The target was 2-amino-4-hydroxy-6-hydroxymethyldihydropteridine diphosphokinase from Bacillota.

Target sequence: MENIAYLSIGSNIGNRLATFHEALQLLDSNKLVKVVGSSSLYETDPVGYTDQDCFLNAVIKVFTSLSPEELLQTCLNIETKLGRKREIRWGPRTLDLDILLYNQENIETESLSVPHPRMQERAFVIVPLLELDPDIKLPNVNASLNDILNQIPDKEGVRLWKRKNGDDVFGLFES

Starting antibody Fv, numbered sequentially along each chain: VH: QVQLVQSGAEVKKPGASVKVSCKAFGYTFTLLFMHWVRQAPGQGLEWVGWIYPYDGYTNYAQKFQGRVTMTRDTSISTAYMELSRLRSDDTAVYYCARDLIGKIMGGIWGQGTMVTVSS VL: DIQMTQSPSSVSASVGDRVTIACRASESVNDKLNWYQQRPGKAPQLLIYAADYLKSGVPSRFSGSGSGTDFTLTINSLQPEDFATYYCQQDYYYPYTFGGGTKLEIK

Predicted structure:
């Protein structure tokens, strides 16, 4: 498997930990994808003080032989499959599984933008990404991710929820 | 170039059905959700539902549940919306609209199909 | 269903003016708020998604702001082509819902 990708995973509905665990199992069950790392789990508040749960977020590192478009299709299929398993009235946001980076490539098509177009604005992406790979750089960006993070206004709204312990990626998502 | 081309205008009587087509060009048809949105004359926009062309799974607004069926034919990159038991208040322009990246509706729209229901 | 309330329903303005259109959701939709422009006889066109992110190719005179329940579309220095109807739309809850529209007319 010759390609390295970083995925953002997020959910604020239902059993969020179980949803993440199932998503990672579905990813790793693809013979062309291997889950090789994860950040800790982080939490952010929903906007507007609603009865919605807080968001859980993490960043996942995978090795893959899939092309960027094939990886996108895989992510969309997982999101759709997991959405069907639940009685869901709350839109497509049961699980977000997004491609952040694919190698050091810049990809812009009608269906896919990599690096993810809003990741530089999102502390809930940058914080776990830096935990997972402190030296990671964005393609064609000279600023460090630490410098980018310092410019995000609400970075303190991202809180550690569950700390990873060692290299057991799947153990983090077990209850 | 990415484009959605819809079937032509339809005139129907109350109680009939209509089936509108939306042919996709310029991208992998199975990759992105296809939505249907309608607009009654002089009125705003109303979401009807979506289909995921990869496997044909659908989600319909409750208002249309039981009267709308969305299908697709992946061999010709075409989505369909069929609305049955038509009423005069189903008179509208019906649009297909594809997701933009990141699951955002309406990155690309078809030209619209006028469906007129009159006795 | 989430009700999306736009105001004003119409506005008259001149080329070069600044116009602000408000959209309020009946419940928090976080940042899942999109803005569309519809010219007469044409399909809607996406302008802004996720509250404040301009779609590629949209002029920088358009901007969006807000989160939660209160959102704003701003058009700086109106051009002749901006006279159209504008809709907000949330995609956080099913069913997806639109505001009633704001018609921007030349004065």
């Amino acid at each position: 498997m010759e390609n390295i990708a970083y995925l953002s995973i997020g959910s604020n509905i239902g059993n969020r930990l179980a949803t993440f665990h199932e998503a990672l199992q579905l990813l790793d069950s693809n013979k062309l994808v291997k889950v090789v790392g994860s950040s800790s789990l982080y939490e952010t508040d929903p906007v507007g003080y609603t009865d919605q749960d807080c968001f859980l977020n993490a960043v996942i590192k995978v090795f893959t032989s899939l092309s960027p478009e094939e990886l996108l299709q895989t992510c969309l299929n997982i999101e759709t499959k997991l959405g069907r398993k639940r009685e869901i009235r709350w839109g497509p946001r049961t699980l977000d599984l997004d491609i952040l980076l694919y190698n050091q490539e810049n990809i812009e098509t009608e269906s896919l933008s990599v690096p993810h177009p809003r990741m530089q604005e999102r502390a809930f992406v940058i914080v776990p990404l830096l935990e997972l790979d402190p030296d990671i750089k964005l393609p064609n960006v000279n600023a460090s991710l630490n410098d980018i993070l310092n410019q995000i206004p609400d970075k303190e709204g991202v809180r550690l929820w569950k700390r990873k312990n060692g290299d057991d990626v799947f153990g983090l998502f077990e209850s | 170039q990415v484009q959605l081309v819809q079937s032509g205008a339809e005139v129907k009587k109350p109680g009939a059905s209509v089936k509108v087509s939306c042919k996709a060009f310029g991208y992998t048809f199975t990759l992105l959700f296809m939505h249907w949105v309608r607009q009654a004359p002089g009125q705003g926009l109303e979401w009807v539902g979506w289909i995921y062309p990869y496997d044909g799974y659908t989600n319909y607004a409750q208002k249309f549940q039981g009267r709308v069926t969305m299908t697709r034919d992946t061999s010709i990159s075409t989505a369909y919306m069929e609305l049955s038991r038509l009423r005069s208040d189903d008179t509208a322009v019906y649009y297909c609209a594809r997701d933009l990246i990141g699951k955002i509706m309406g990155g690309i729209w078809g030209q619209g199909t006028m469906v007129t229901v009159s006795s | 269903d989430i009700q999306m309330t736009q105001s004003p329903s119409s506005v008259s303005a001149s080329v070069g003016d600044r116009v602000t259109i408000a959209c309020r959701a009946s419940e928090s939709v976080n940042d899942k708020l999109n803005w569309y422009q519809q010219r007469p006889g044409k399909a809607p066109q996406l302008l802004i998604y996720a509250a404040d992110y301009l779609k590629s190719g949209v002029p920088s005179r358009f901007s969006g702001s807000g989160s939660g329940t209160d959102f704003t579309l701003t058009i700086n220095s109106l051009q002749p082509e901006d006279f159209a109807t504008y809709y907000c739309q949330q995609d956080y809850y099913y069913p997806y819902t639109f505001g009633g529209g704001t018609k921007l007319e030349i004065k």

All structures and effects on binding were computed rather than measured, with each verdict resting on how a predicted interface was rated.

Heavy-chain T28N, in CDR-H1, gave a better predicted binder and became the running best. The threonine had hydrogen-bonded to target E69, whereas the asparagine found no lasting partner. Light-chain D31 also lost its salt bridge to target R118, so the contacts did not explain the gain.

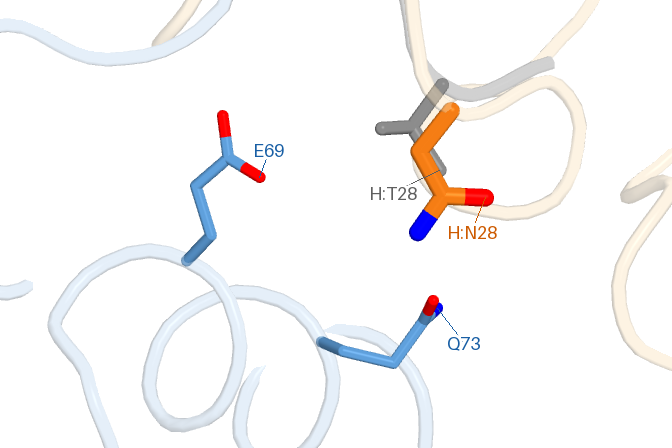
Heavy-chain T28N near target E69 and Q73, with the old side chain in gray, the new one in orange and target residues in blue. The close-ups each come from a single predicted structure, whose polar contacts are dashed; a bond that most other predictions lack is treated as absent in the text.

Heavy-chain Y54H, in CDR-H2, was predicted to diminish binding. The tyrosine had rested against target Q73 and N77. Histidine stayed against Q73 and hydrogen-bonded to N77, which suggested that the larger ring's coverage of this helix was worth more than an added polar bond.

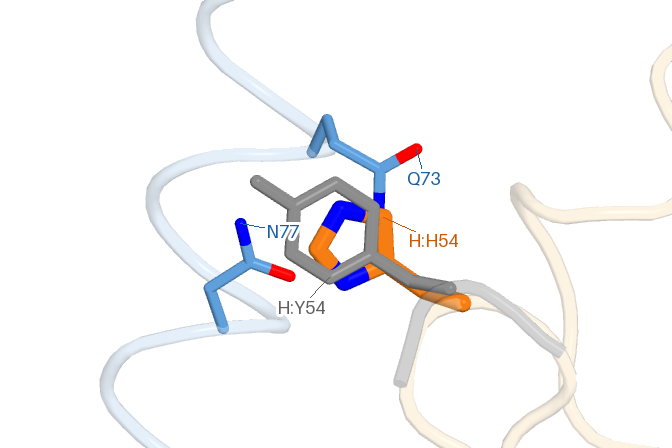
Heavy-chain Y54H with target Q73 and N77.

With heavy-chain Y52P, also in CDR-H2, predicted affinity was far lower. The tyrosine had hydrogen-bonded to target Q73 and N77 while lying against N77 and T80, and the variant could not be placed reliably on the target. Proline offered neither an aromatic face nor a hydroxyl, and it may also have distorted the loop.

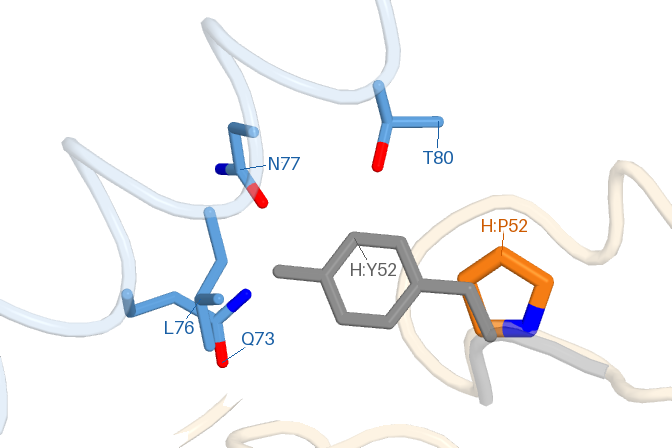
Heavy-chain Y52P with target Q73, L76, N77 and T80.

Light-chain D91Y and Y92G, both in CDR-L3, left predicted binding about the same and were not kept. Position 91 only grazed target R93 with either side chain. At position 92, glycine gave up a hydrogen bond to target N12 and contact with target F55. Gains elsewhere may have compensated: heavy-chain F33 met target L76, and heavy-chain K103 bonded to the backbone of target L97.

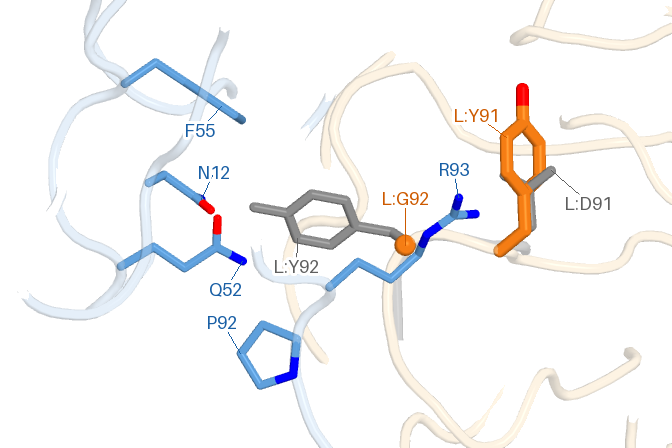
Light-chain D91Y and Y92G with target N12, Q52, F55, P92 and R93.

The variant combining heavy-chain Y57I and G102N was a much poorer predicted binder, with no dependable model of the complex. In CDR-H2, Y57 had leaned on target R84, and in CDR-H3, G102 had just brushed target R93. Either losing a flat ring beside the arginine or crowding a glycine site could have been responsible.

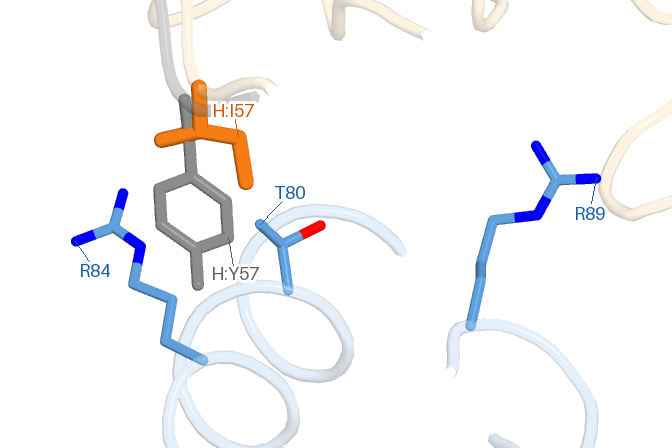
Heavy-chain Y57I with target T80, R84 and R89.

Heavy-chain M105I, in CDR-H3, was expected to hurt binding severely. The methionine had made no persistent contact with the target, yet the variant's position became uncertain. Direct contacts offered no explanation, though a branched side chain may have disturbed the loop's shape.

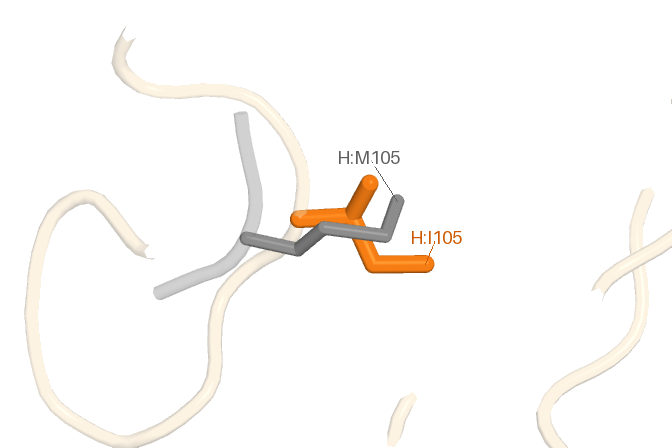
Heavy-chain M105I, with no target residue near enough to be drawn.

Predicted affinity fell sharply when heavy-chain Y54Q was paired with light-chain S28V, in CDR-L1. The substitutions removed the ring lying on target Q73 and N77 and the hydroxyl bonded to the backbone of target V47. No convincing binding arrangement emerged, and either loss could have contributed.

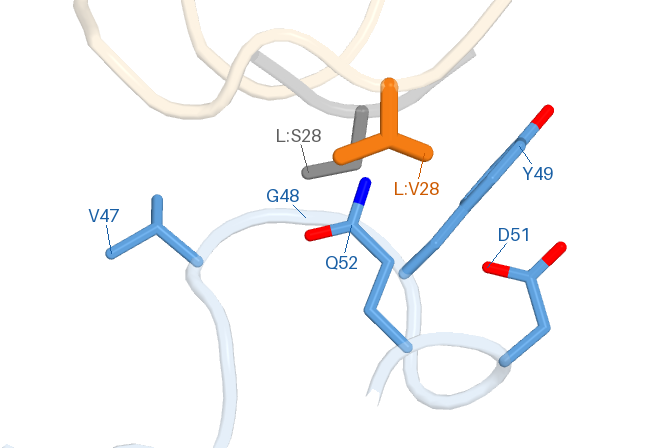
Light-chain S28V with target V47, G48, Y49, D51 and Q52.

Light-chain D52Y, in CDR-L2, made a far poorer predicted binder that could not be positioned with confidence. The aspartate had only skimmed target R118, too little contact to explain the drop. A small acidic group may have suited the arginine's surroundings better than a bulky neutral ring.

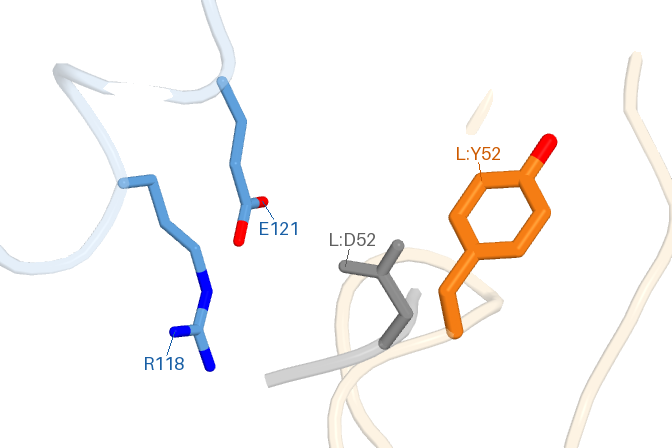
Light-chain D52Y with target R118 and E121.

Together, heavy-chain L31F and light-chain Y96E were predicted to diminish binding greatly. In CDR-H1, L31 had nestled among target E69, L72, Q73 and S111, while Y96 in CDR-L3 had lightly touched target R93. The variant had no reliable placement. Phenylalanine may have been too large for the leucine's niche, or glutamate a poor replacement for the light-chain ring.

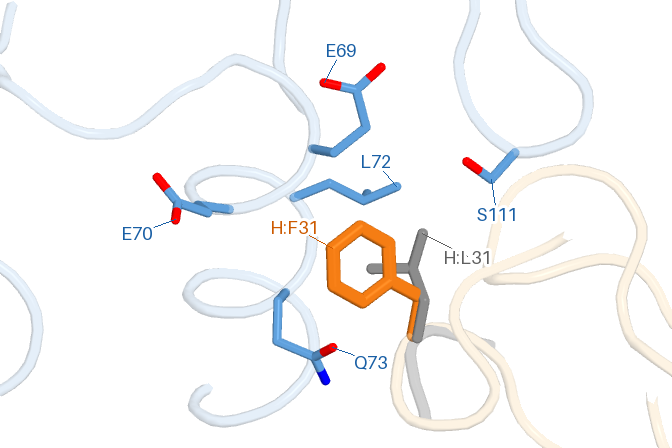
Heavy-chain L31F with target E69, E70, L72, Q73 and S111.

Heavy-chain F33H and I101N were predicted to boost binding, and both entered the running best. In CDR-H1, histidine turned a marginal contact with target T80 into a hydrogen bond, which a phenylalanine ring could not supply. In CDR-H3, isoleucine had skirted target E110, S111 and S113, and asparagine only grazed S111. Light-chain D31 also regained its salt bridge to target R118. The new hydrogen bond was a plausible contributor, but this variant did not separate the substitutions.

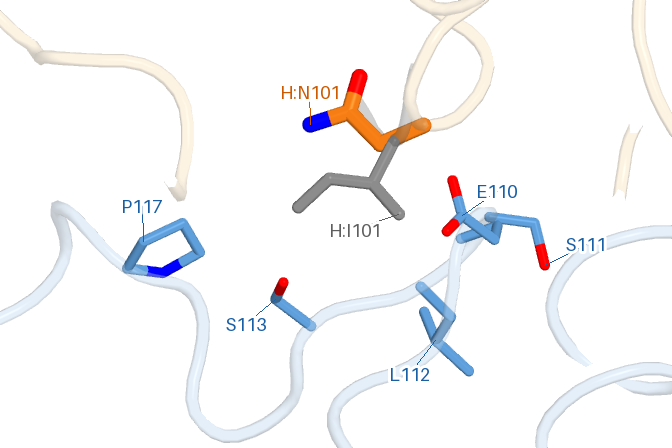
Heavy-chain I101N with target E110, S111, L112, S113 and P117.

With heavy-chain Y54N and light-chain Y92F, predicted affinity was lower. The short asparagine scarcely reached target Q73 and N77. The phenylalanine still lay against target N12, Q52 and F55 and kept a backbone bond to target R93, but without a hydroxyl it no longer hydrogen-bonded to N12 or Q52. Elsewhere, light-chain Y96 gained a bond to target R93, and light-chain D31 lost its bridge to target R118. Either substitution could have carried the cost.

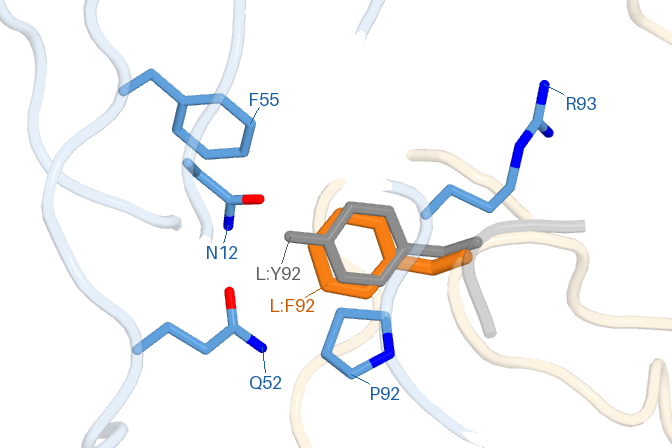
Light-chain Y92F with target N12, Q52, F55, P92 and R93.

Light-chain D31Q, in CDR-L1, made no appreciable difference to predicted binding and was not carried forward. Salt bridges to target R118 and R122 disappeared, and glutamine formed nothing stable in their place, although light-chain Y92 picked up contact with target F55. Those charge pairs apparently added little overall.

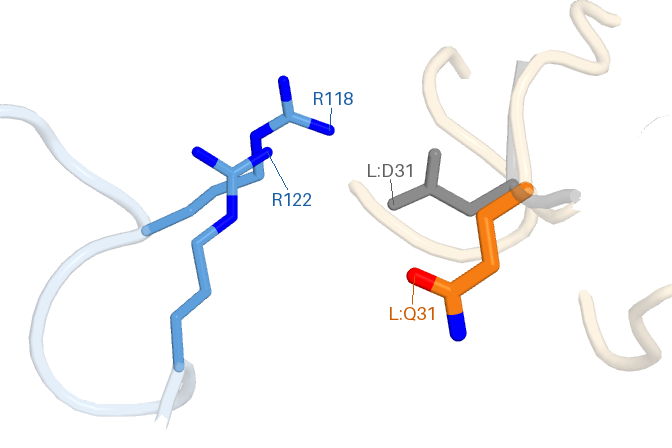
Light-chain D31Q with target R118 and R122.

Heavy-chain T30N with heavy-chain Y52M was expected to hurt binding badly, and the modelled complex became unreliable. In CDR-H1, T30 had bonded to target Q73 through both backbone and side chain. Heavy-chain Y52 had bonded to target Q73 and N77 and covered L76, N77 and T80. As with proline earlier, losing the tyrosine was a likely cause, though T30N could not be excluded.

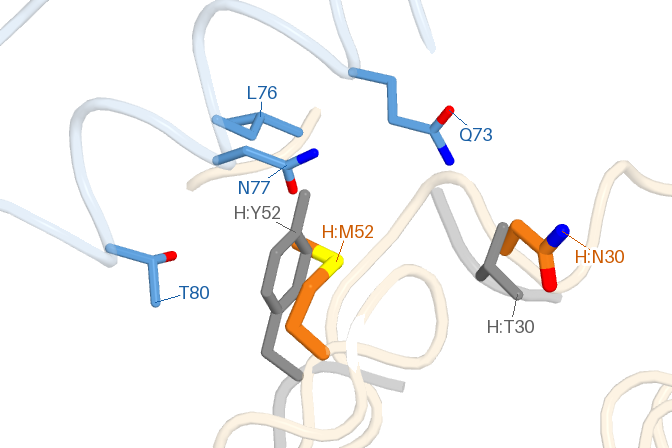
Heavy-chain T30N and Y52M with target Q73, L76, N77 and T80.

The reversion heavy-chain N101I gave a poorer predicted binder. Isoleucine sat against target S111 and L112, where asparagine had hardly reached S111, and heavy-chain K103 gained contact with target E79. However, light-chain N30 lost its hydrogen bond to target Q52. This variant isolated a preference for asparagine with heavy-chain H33 present, perhaps because a polar side chain better suited the target's serine-rich stretch.

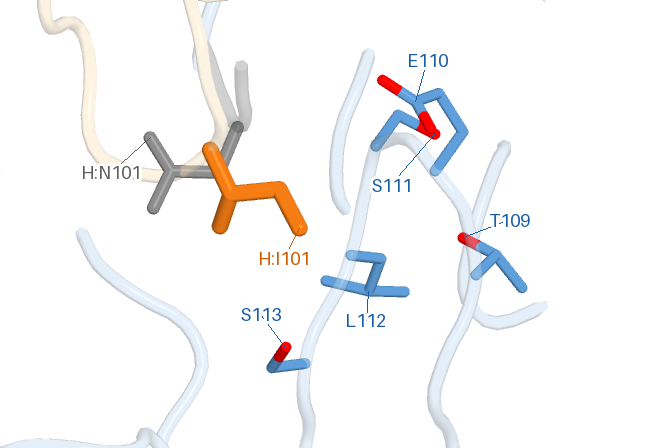
Heavy-chain N101I with target T109, E110, S111, L112 and S113.

With heavy-chain N28T and L100G, predicted affinity was higher, and this variant became the running best. The restored threonine again bonded to target E69. Position 100, in CDR-H3, made little contact before or after, but neighboring N101 now bonded to the backbone of target T109 and settled against S111 and L112. Light-chain D31 lost its salt bridges, and light-chain Y93 lost contact with target G91. Glycine may have let the loop seat more closely. That reading fitted the earlier preference for asparagine at heavy-chain position 28, but L100G was not tested alone.

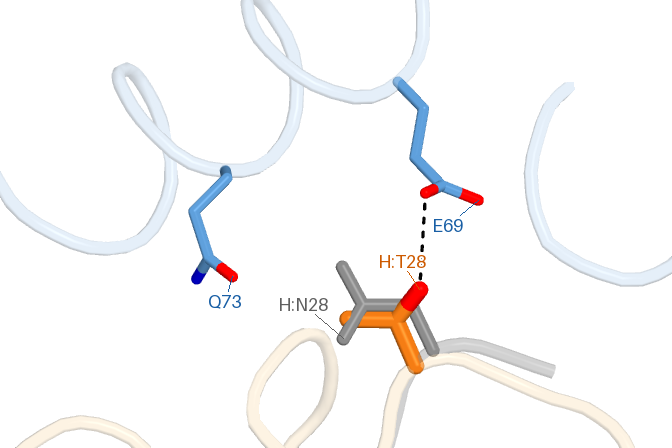
Heavy-chain N28T with target E69 and Q73.

Heavy-chain Y57F left predicted affinity essentially unchanged, so the running best stood. Phenylalanine lay against target R84 as tyrosine had, suggesting that the hydroxyl was dispensable. Among the shifts elsewhere, light-chain D31 recovered its bridge to target R118, while heavy-chain K103 lost its bridge to target D96.

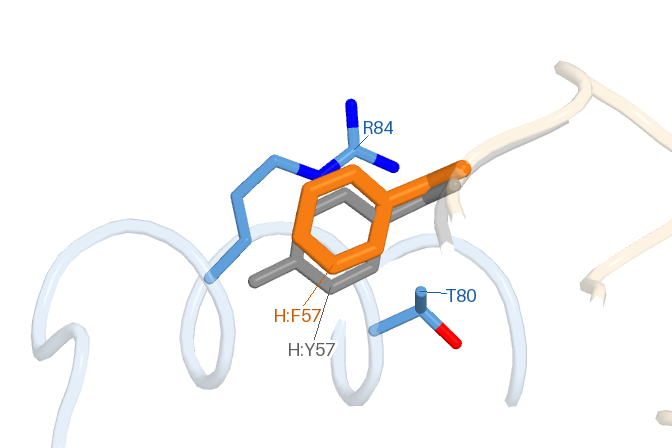
Heavy-chain Y57F with target T80 and R84.

Heavy-chain L32D and Y52F produced a much poorer predicted binder. Phenylalanine still covered target L76, N77 and T80, but the hydrogen bonds to Q73 and N77 were gone. In CDR-H1, leucine had grazed target L76 and S111, and aspartate grazed only S111. Heavy-chain K103 also lost its bridge to target D96, and light-chain Y94 lost contacts with target W90 and G91. The missing hydroxyl, a new negative charge near an acidic surface, or both could have been to blame.

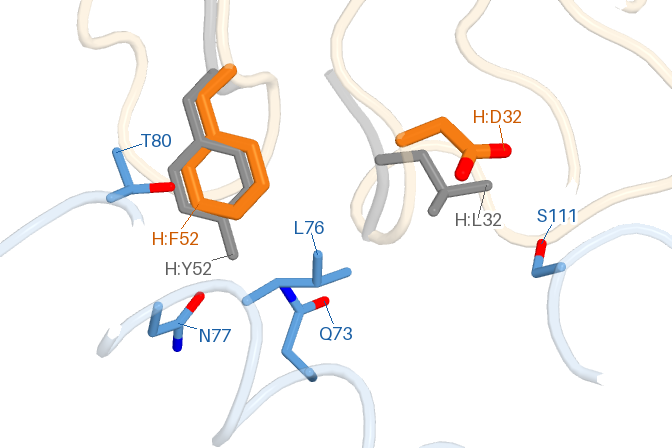
Heavy-chain L32D and Y52F with target Q73, L76, N77, T80 and S111.

The overall best design carried heavy-chain F33H, L100G and I101N, with heavy-chain position 28 back at threonine. It was a far better predicted binder than the start, and its interface was modelled with confidence.

Final sequence: VH: QVQLVQSGAEVKKPGASVKVSCKAFGYTFTLLHMHWVRQAPGQGLEWVGWIYPYDGYTNYAQKFQGRVTMTRDTSISTAYMELSRLRSDDTAVYYCARDGNGKIMGGIWGQGTMVTVSS VL: DIQMTQSPSSVSASVGDRVTIACRASESVNDKLNWYQQRPGKAPQLLIYAADYLKSGVPSRFSGSGSGTDFTLTINSLQPEDFATYYCQQDYYYPYTFGGGTKLEIK

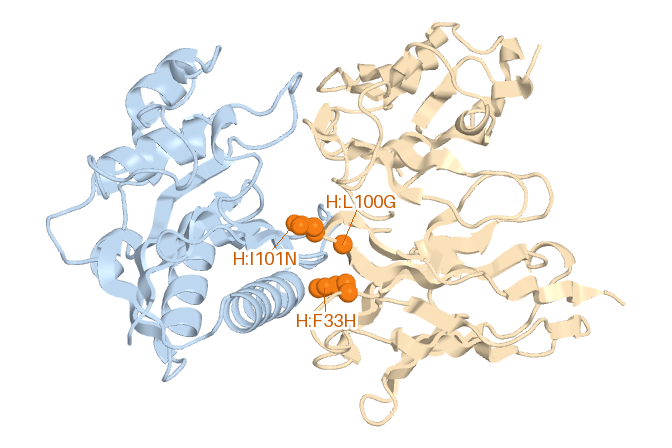
The whole final complex, with the target in pale blue, the binder in pale orange and the side chains that differ from the start as orange spheres.

Along the target helix from E69 to T80, the predictions favored rings that combined surface coverage with polar groups. Heavy-chain Y52 bonded to target Q73 and N77, heavy-chain Y54 lay across the same residues, and heavy-chain H33 bonded to target T80. Every variant replacing either tyrosine fared worse, although most carried a second substitution. Heavy-chain L31 filled the niche by target L72. Target R84 was met by acidic heavy-chain D55 and an aromatic ring at heavy-chain 57, where tyrosine and phenylalanine served about equally.

In heavy-chain CDR-H3, the favored arrangement was glycine at 100 beside an asparagine at 101 that could bond to the target backbone along T109 to S113. Basic heavy-chain residues, never varied, met the target's acids: R98 paired with target E110, and K103 with target E79, D96 and D98. Light-chain S28 and N30 supplied small polar groups to target V47 and Q52, and light-chain D52 supplied an acid to target R118. The CDR-L3 tyrosines lined target N12, Q52 and W90 to P92.

The predictions argued against a bulky ring at light-chain 52 and isoleucine at heavy-chain 101 or 105. On the weaker evidence of paired substitutions, they also discouraged enlarging heavy-chain L31 or G102 and placing an acid at heavy-chain 32 or light-chain 96. Visible contacts were an incomplete guide: the salt bridges of light-chain D31 could go at little predicted cost, while heavy-chain M105, with no lasting target contact, was best left alone.